User: What is the target, and where does the binder sit on it?

Expert: It is a response regulator transcription factor from Pseudonocardia, possibly just one domain of it. The site is mostly helical, with hydrophobic side chains bordered by charged residues and loops. Every structure and outcome discussed here is a computational prediction, not a measurement.

User: The target sequence is: MIRVLLVDDHAAVRTGLAALLDAIDDLTIVGTCADGAEVPDAAARLQPHVILMDISMPSVGGIEATAQVLTVLPSVRVVMLTSAVAGRAVHESRAAGAVGYVLKHGSCEEIVEAVRTVAGGGTAWCPKAVEALRHAEPRTA

The starting design, a 77-residue minibinder, is: QDFLDILKEVLEDEDFKYFTKMAKDMVVYLLRTARRSLENASDEEREKILKKARKKLKKIRAIFRSIFNQFVESRLQ

In silico complex, binder last:
């Protein structure tokens, strides 16, 4: 049973997506957060295996929350769940410690398989995120 | 007329559209998974696979009805 924390600032998305994902046999949604500020304390209490993390949130964004949560729960696997792929956001997510990056408006299968993959120790970067990581290699010099 | 206006607003709501798409995708995913399982199943295994799939689909239907009602009720107030 993979324990998942869902973080998204849109109440309807958060409630609806959590309910749908909880219907998957090997997944359980152990909680939700409406903002990145809530994530470190929620993760410490709930001990999720995977966090599905929205990027754009009002107080603390998902990239910052990823870095923060990994200081209190280093074992957790963070997958960014976002409306759009932006190369800078992909690189910053990876640098903050995220192990995956998938689109909110992709298929539910993509989200489910990303959760399973990262819970098993792998990474889950959607094709556009993979492309973004390749193009930024010259910038690291 | 007022109720028809509410339904139109719910169906055009971007969050509701997203939820509907995700629910549809989940149904397709579960059916496709069940079909793959059936391809290599004995007659006994087949019945078990179909029963499990039916139970999951009923759960998704219940979730969809609950969320739809929430969207409608938010507009009745």

How do they meet?

Expert: The binder's second and third helices cover the target stretch from A12 to I24, and the second also reaches target K104, H105, C108 and E109. Each variant is compared with the working design, initially this starting sequence, and replaces it only by coming out ahead.

User: What happens with D15→K in the binder's second helix and I63→V in its third?

Expert: The predicted effect is negative. Position 15 moves from target V13 to H10, while the smaller valine keeps isoleucine's contacts with target A19 and L20. Neither change can be blamed individually.

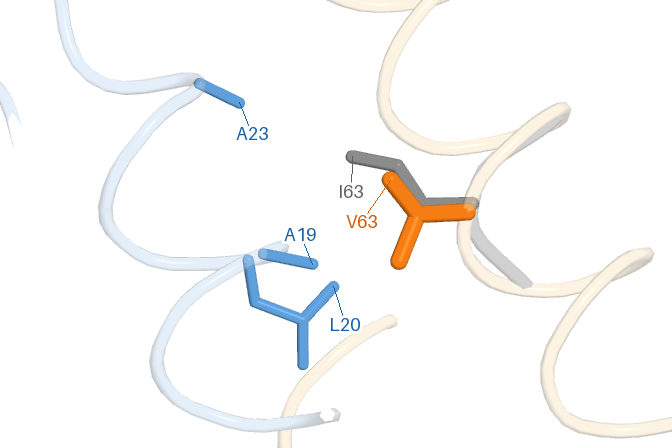
I63→V beside target A19, L20 and A23, with the old side chain gray, the new one orange and target residues blue. Each close-up shows one of several predicted models, with close polar atoms joined by dashes; the discussion ignores those that don't recur across predictions.

User: And I60→W, in the third helix?

Expert: That variant is expected to be a weaker binder. Tryptophan keeps the contact with target L20 and adds target A23, so lost contacts are not the explanation. Its bulk may be hard to accommodate here.

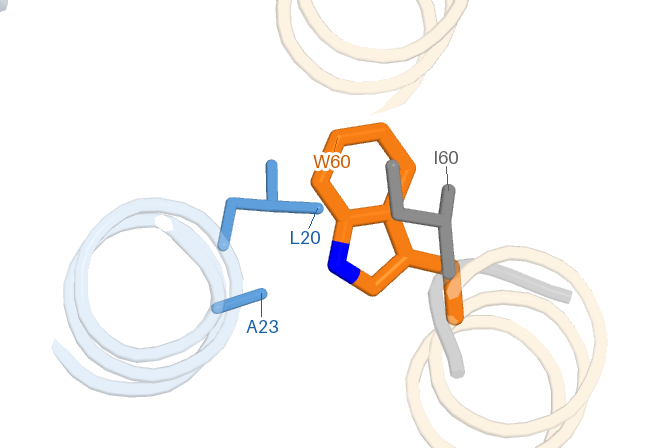
I60→W with target L20 and A23.

User: What about F19→H, in the second helix?

Expert: It comes out behind in the prediction. Phenylalanine lies against target G16 and L20. Histidine keeps G16 and hydrogen-bonds to the target's A12 backbone, but lets go of L20, as does binder A23. A polar ring probably suits this hydrophobic surface less well.

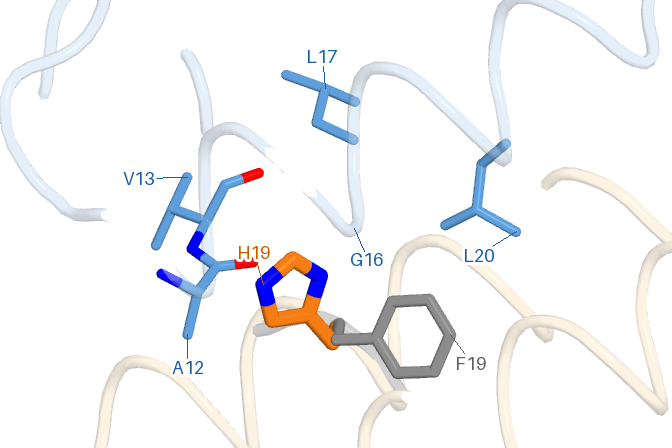
F19→H with target A12, G16 and L20.

User: How does Y29→D fare, further along that helix?

Expert: The predicted effect is strongly negative. Tyrosine rests against target I24 and E109 and hydrogen-bonds to E113 and R116, whereas aspartate makes no lasting contact. It is probably too short, and its charge unwelcome near the glutamates. Binder K21 also loses its hydrogen bonds to the target backbone.

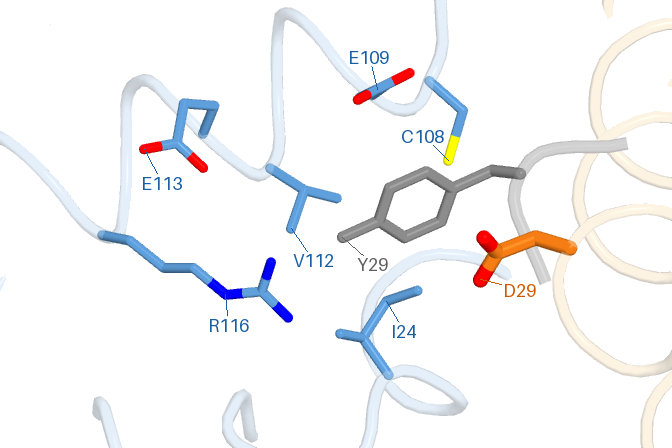
Y29→D with target I24, E109, E113 and R116.

User: What do M22→F and I60→V do together?

Expert: They come out ahead in the prediction, and this becomes the working design. Methionine touches only target C108, but phenylalanine nestles among L17, L20, L21, C108 and I111. V60 keeps its contact with target L20. The ring filling a hydrophobic hollow is the likely explanation, though the two changes are not separated.

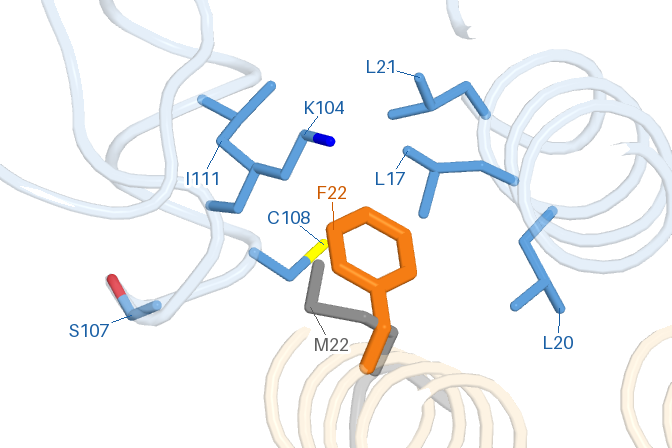
M22→F with target L17, L20, L21, C108 and I111.

User: What about K21→R with F22→G?

Expert: This is expected to be a much weaker binder. The complex cannot be modelled reliably, so the new contacts are unknown. Glycine removes the ring from the hollow and tends to destabilize helices, which may be the cause. Arginine could contribute too, since it replaces a lysine bonded to the target's H105 backbone.

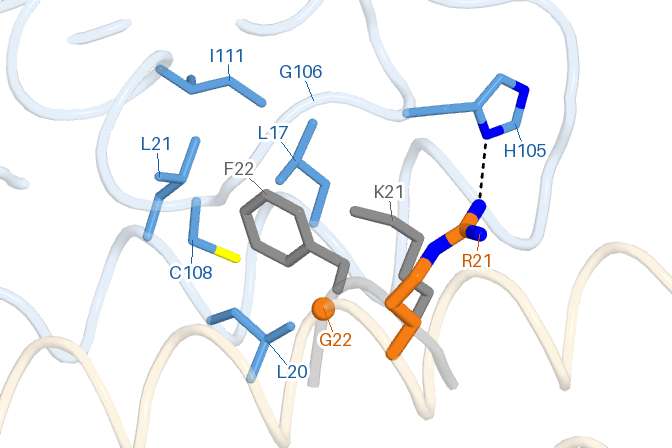
F22→G and K21→R with target L20, H105, C108 and I111.

User: And D15→K on its own?

Expert: The predicted effect is neutral, so it is not kept. Both side chains touch target H10 and V13. Lysine brings a positive charge near target K104, while binder F71 gains contact with H10. The position seems to tolerate either charge.

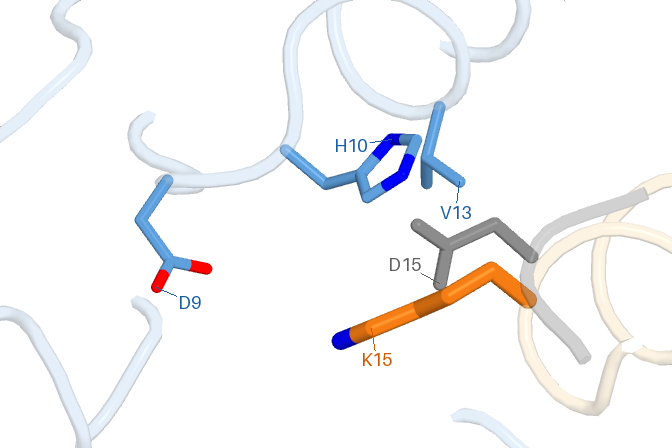
D15→K with target D9, H10 and V13.

User: What does L30→F do in the second helix?

Expert: It is expected to give a stronger binder and joins the working design. Leucine has no consistent contact, while phenylalanine reaches target A23 and I24, plausibly extending the hydrophobic interface. Binder Y29 gives up I24, but hydrogen bonds appear from binder D15 to target H10 and from binder K56 to the target's A23 backbone.

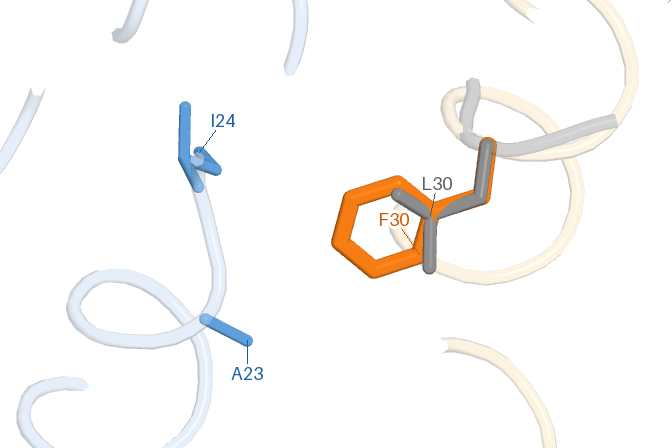
L30→F with target A23 and I24.

User: How about Y18→H with F30→W?

Expert: The pair comes out far behind in the prediction. Histidine holds tyrosine's contacts with target K104 and H105 but loses the hydrophobic V13 and L17. Tryptophan still meets target A23 and I24. Binder K21 and K56 lose their hydrogen bonds to the target backbone. The smaller ring at 18 is a plausible cause, but tryptophan's bulk may also matter.

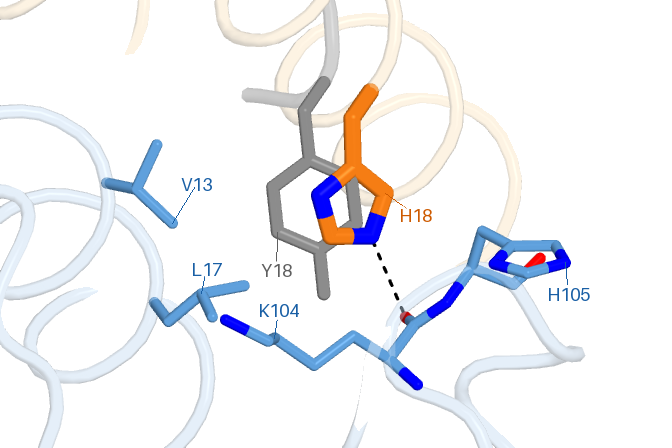
Y18→H with target V13, L17, K104 and H105.

User: What happens with Y29→K, R36→Y and K56→W?

Expert: Their predicted effect is strongly negative. Lysine at 29 gives up tyrosine's packing against target C108 and E109, and replaces a hydrogen bond to R116 with likely repulsion. Y36 loses arginine's salt bridge to target E109. W56 still bonds to the target's A23 backbone but cannot pair with target D25. Any of these losses could contribute.

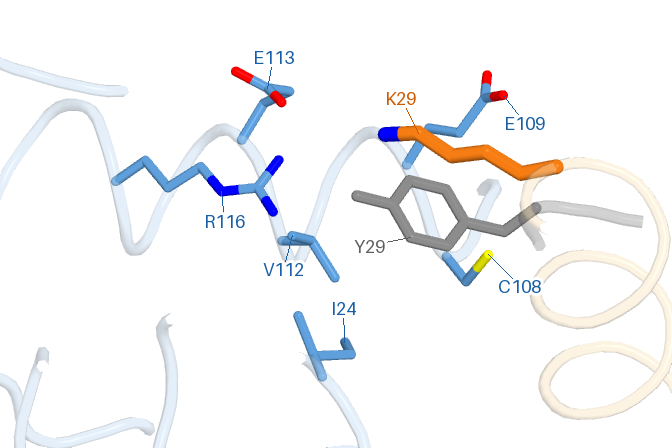
Y29→K with target C108, E109 and R116.

User: And F19→Y with R32→F?

Expert: That variant is expected to be a far weaker binder. Tyrosine touches target G16 and L20 just as phenylalanine does, and F32 loses only a marginal contact with target E109. Binder Y18 also slips from target L17. These shifts hardly explain so large a drop, though the added hydroxyl may sit poorly on a nonpolar surface.

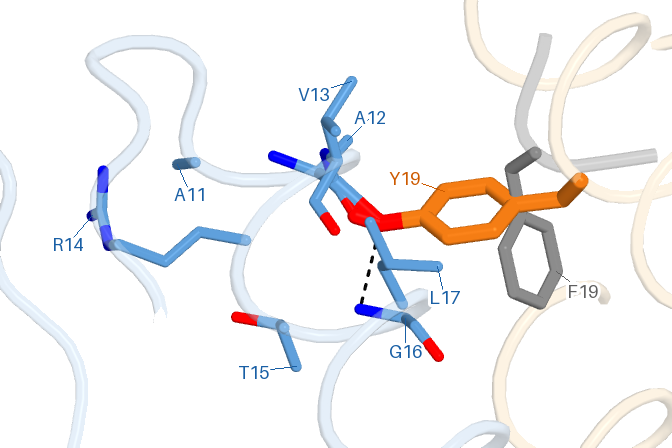
F19→Y with target V13, G16 and L17.

User: What if D15→K is paired with I67→V, in the third helix?

Expert: The predicted effect is positive, and both enter the working design. K15 stays against target H10, near K104, but loses aspartate's hydrogen bond and the V13 contact. Isoleucine at 67 lies on target T15 and G16, whereas valine only grazes A12 and G16. Meanwhile binder F19 gains target L17, Y29 regains I24, and I63 reaches G16. Since D15→K alone is neutral in an earlier design, the smaller valine may be letting the helices settle closer.

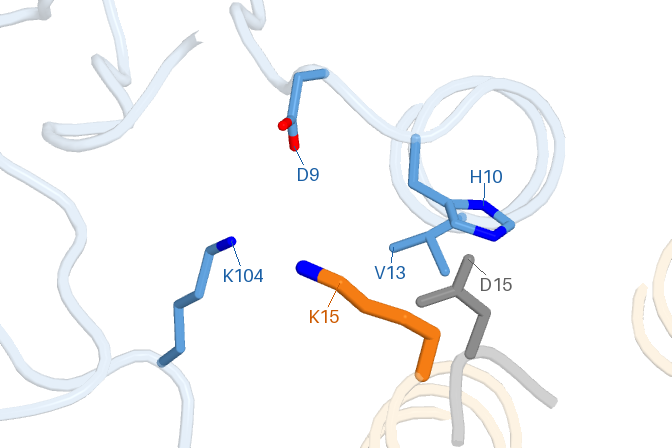
D15→K with target H10, V13 and K104.

User: What about K58→R, I63→V and Q70→M, all in the third helix?

Expert: This variant comes out ahead in the prediction and becomes the working design. Position 58 stays clear of the target, and V63 keeps target G16, A19 and L20. Glutamine at 70 touches only target A12, while methionine spreads over A11, A12 and T15. A flexible nonpolar chain should suit those small residues, although its contribution is not isolated.

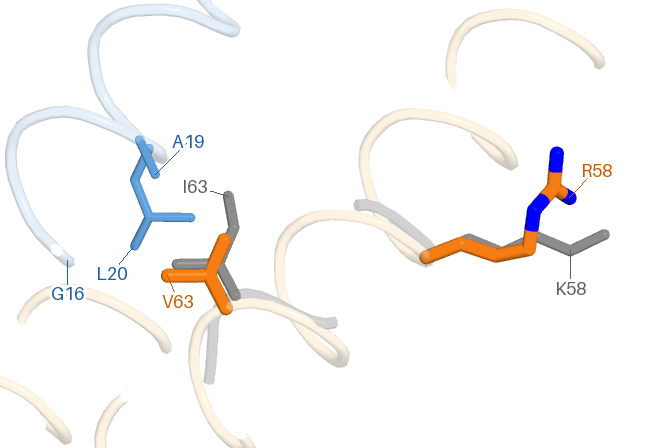
I63→V and K58→R with target G16, A19 and L20.

User: How do R36→E and N40→K fare, in the second helix and the following loop?

Expert: They come out level in the prediction and are not kept. In this design neither position engages the target before or after, which probably explains the tolerance for new charges.

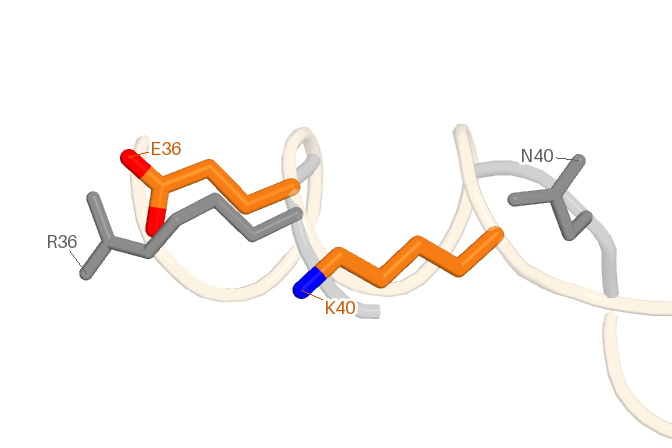
R36→E and N40→K, with no target residue close enough to draw.

User: And V28→E, in the second helix?

Expert: Predicted binding is about the same, so the working design stands. Neither valine nor glutamate holds a target contact. Binder K59 gains a hydrogen bond to the target's A19 backbone, without evident benefit.

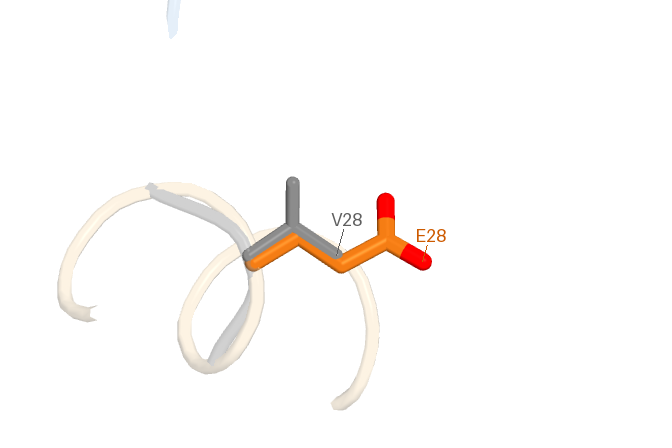
V28→E, with no target residue close enough to draw.

User: What about Q1→M, F3→E and I6→V, at the binder's N-terminus and first helix?

Expert: The predicted effect is negligible, and they are left out. Old and new side chains alike lie away from the interface.

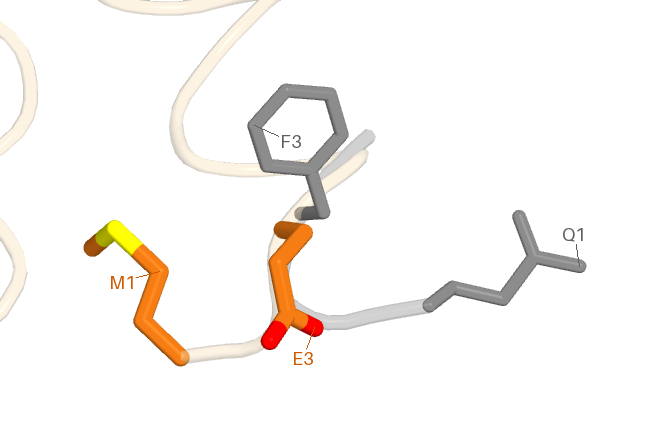
Q1→M and F3→E, with the old binder overlaid on the new model and no target residue close enough to draw.

User: What do F19→Y, F30→L and F71→H do?

Expert: Together they come out well behind in the prediction, by a large margin. Y19 keeps target G16 and L20 but loses L17. L30 leaves target A23 and only brushes I24, and H71 has little of phenylalanine's contact with target H10 and A12. Packing thins in the middle and at both ends, which apparently outweighs a new salt bridge from binder K59 to target D22.

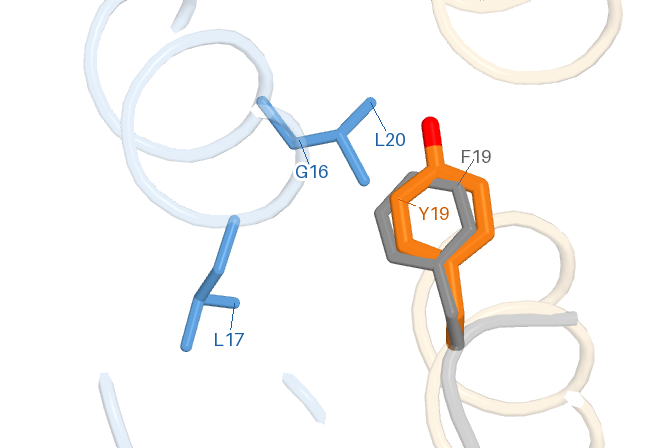
F19→Y with target G16, L17 and L20.

User: And F19→L with K52→R?

Expert: A much weaker binder is expected. Leucine keeps target G16 and L17 but trades L20 for V13, and binder V60 loses L20 too. In the third helix, R52 fails to keep lysine's salt bridge with target D25. Leucine may be a poor stand-in for the flat ring, but the lost charge pair could also count.

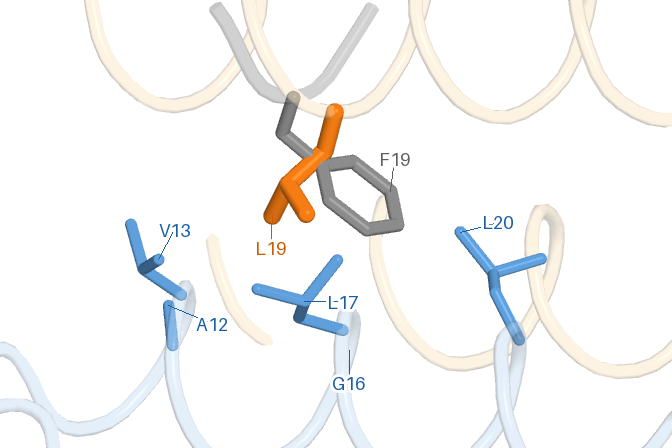
F19→L with target V13, G16, L17 and L20.

User: Which design is best overall?

Expert: The working design carrying D15→K, M22→F, L30→F, K58→R, I60→V, I63→V, I67→V and Q70→M. It comes out far ahead of the start in the prediction, with a confidently modelled interface.

Its sequence is: QDFLDILKEVLEDEKFKYFTKFAKDMVVYFLRTARRSLENASDEEREKILKKARKKLRKVRAVFRSVFNMFVESRLQ

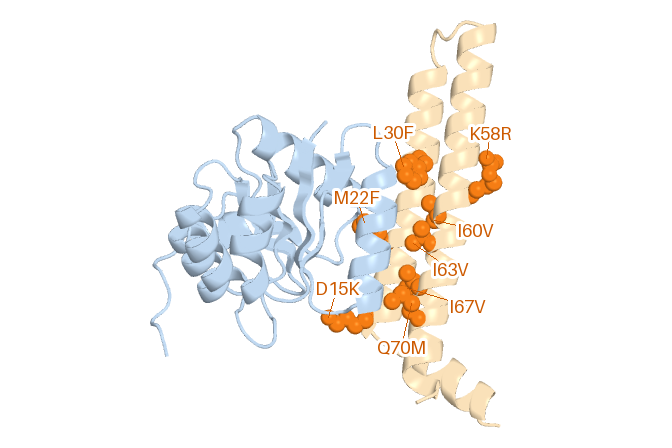
The final complex, with the target pale blue, the binder pale orange and side chains that differ from the start as orange spheres.

User: So what does this target want from a binder?

Expert: The predictions favor a row of aromatic side chains on the binder's second helix: Y18 against target V13 and the K104 loop, F19 over G16 and L20, F22 in the hollow between L17 and I111, Y29 reaching R116, and F30 on A23 and I24. Of these, only positions 19, 29 and 30 are tested singly.

On the third helix, they favor compact hydrophobic residues at 60, 63 and 67, with M70 and F71 covering the area around target A12, though this evidence comes mostly from combined changes. At the rim, the best model pairs binder K52 and K56 with target D25, binder R32 with target E109, and binder K21 with the target's H105 backbone. Position 15 accepts either charge, and the changes confined to positions off the interface make little predicted difference.

The predictions argue against tryptophan at 60, glycine at 22, and aspartate or lysine at 29. They also discourage replacing F19, since every variant that does so falls behind.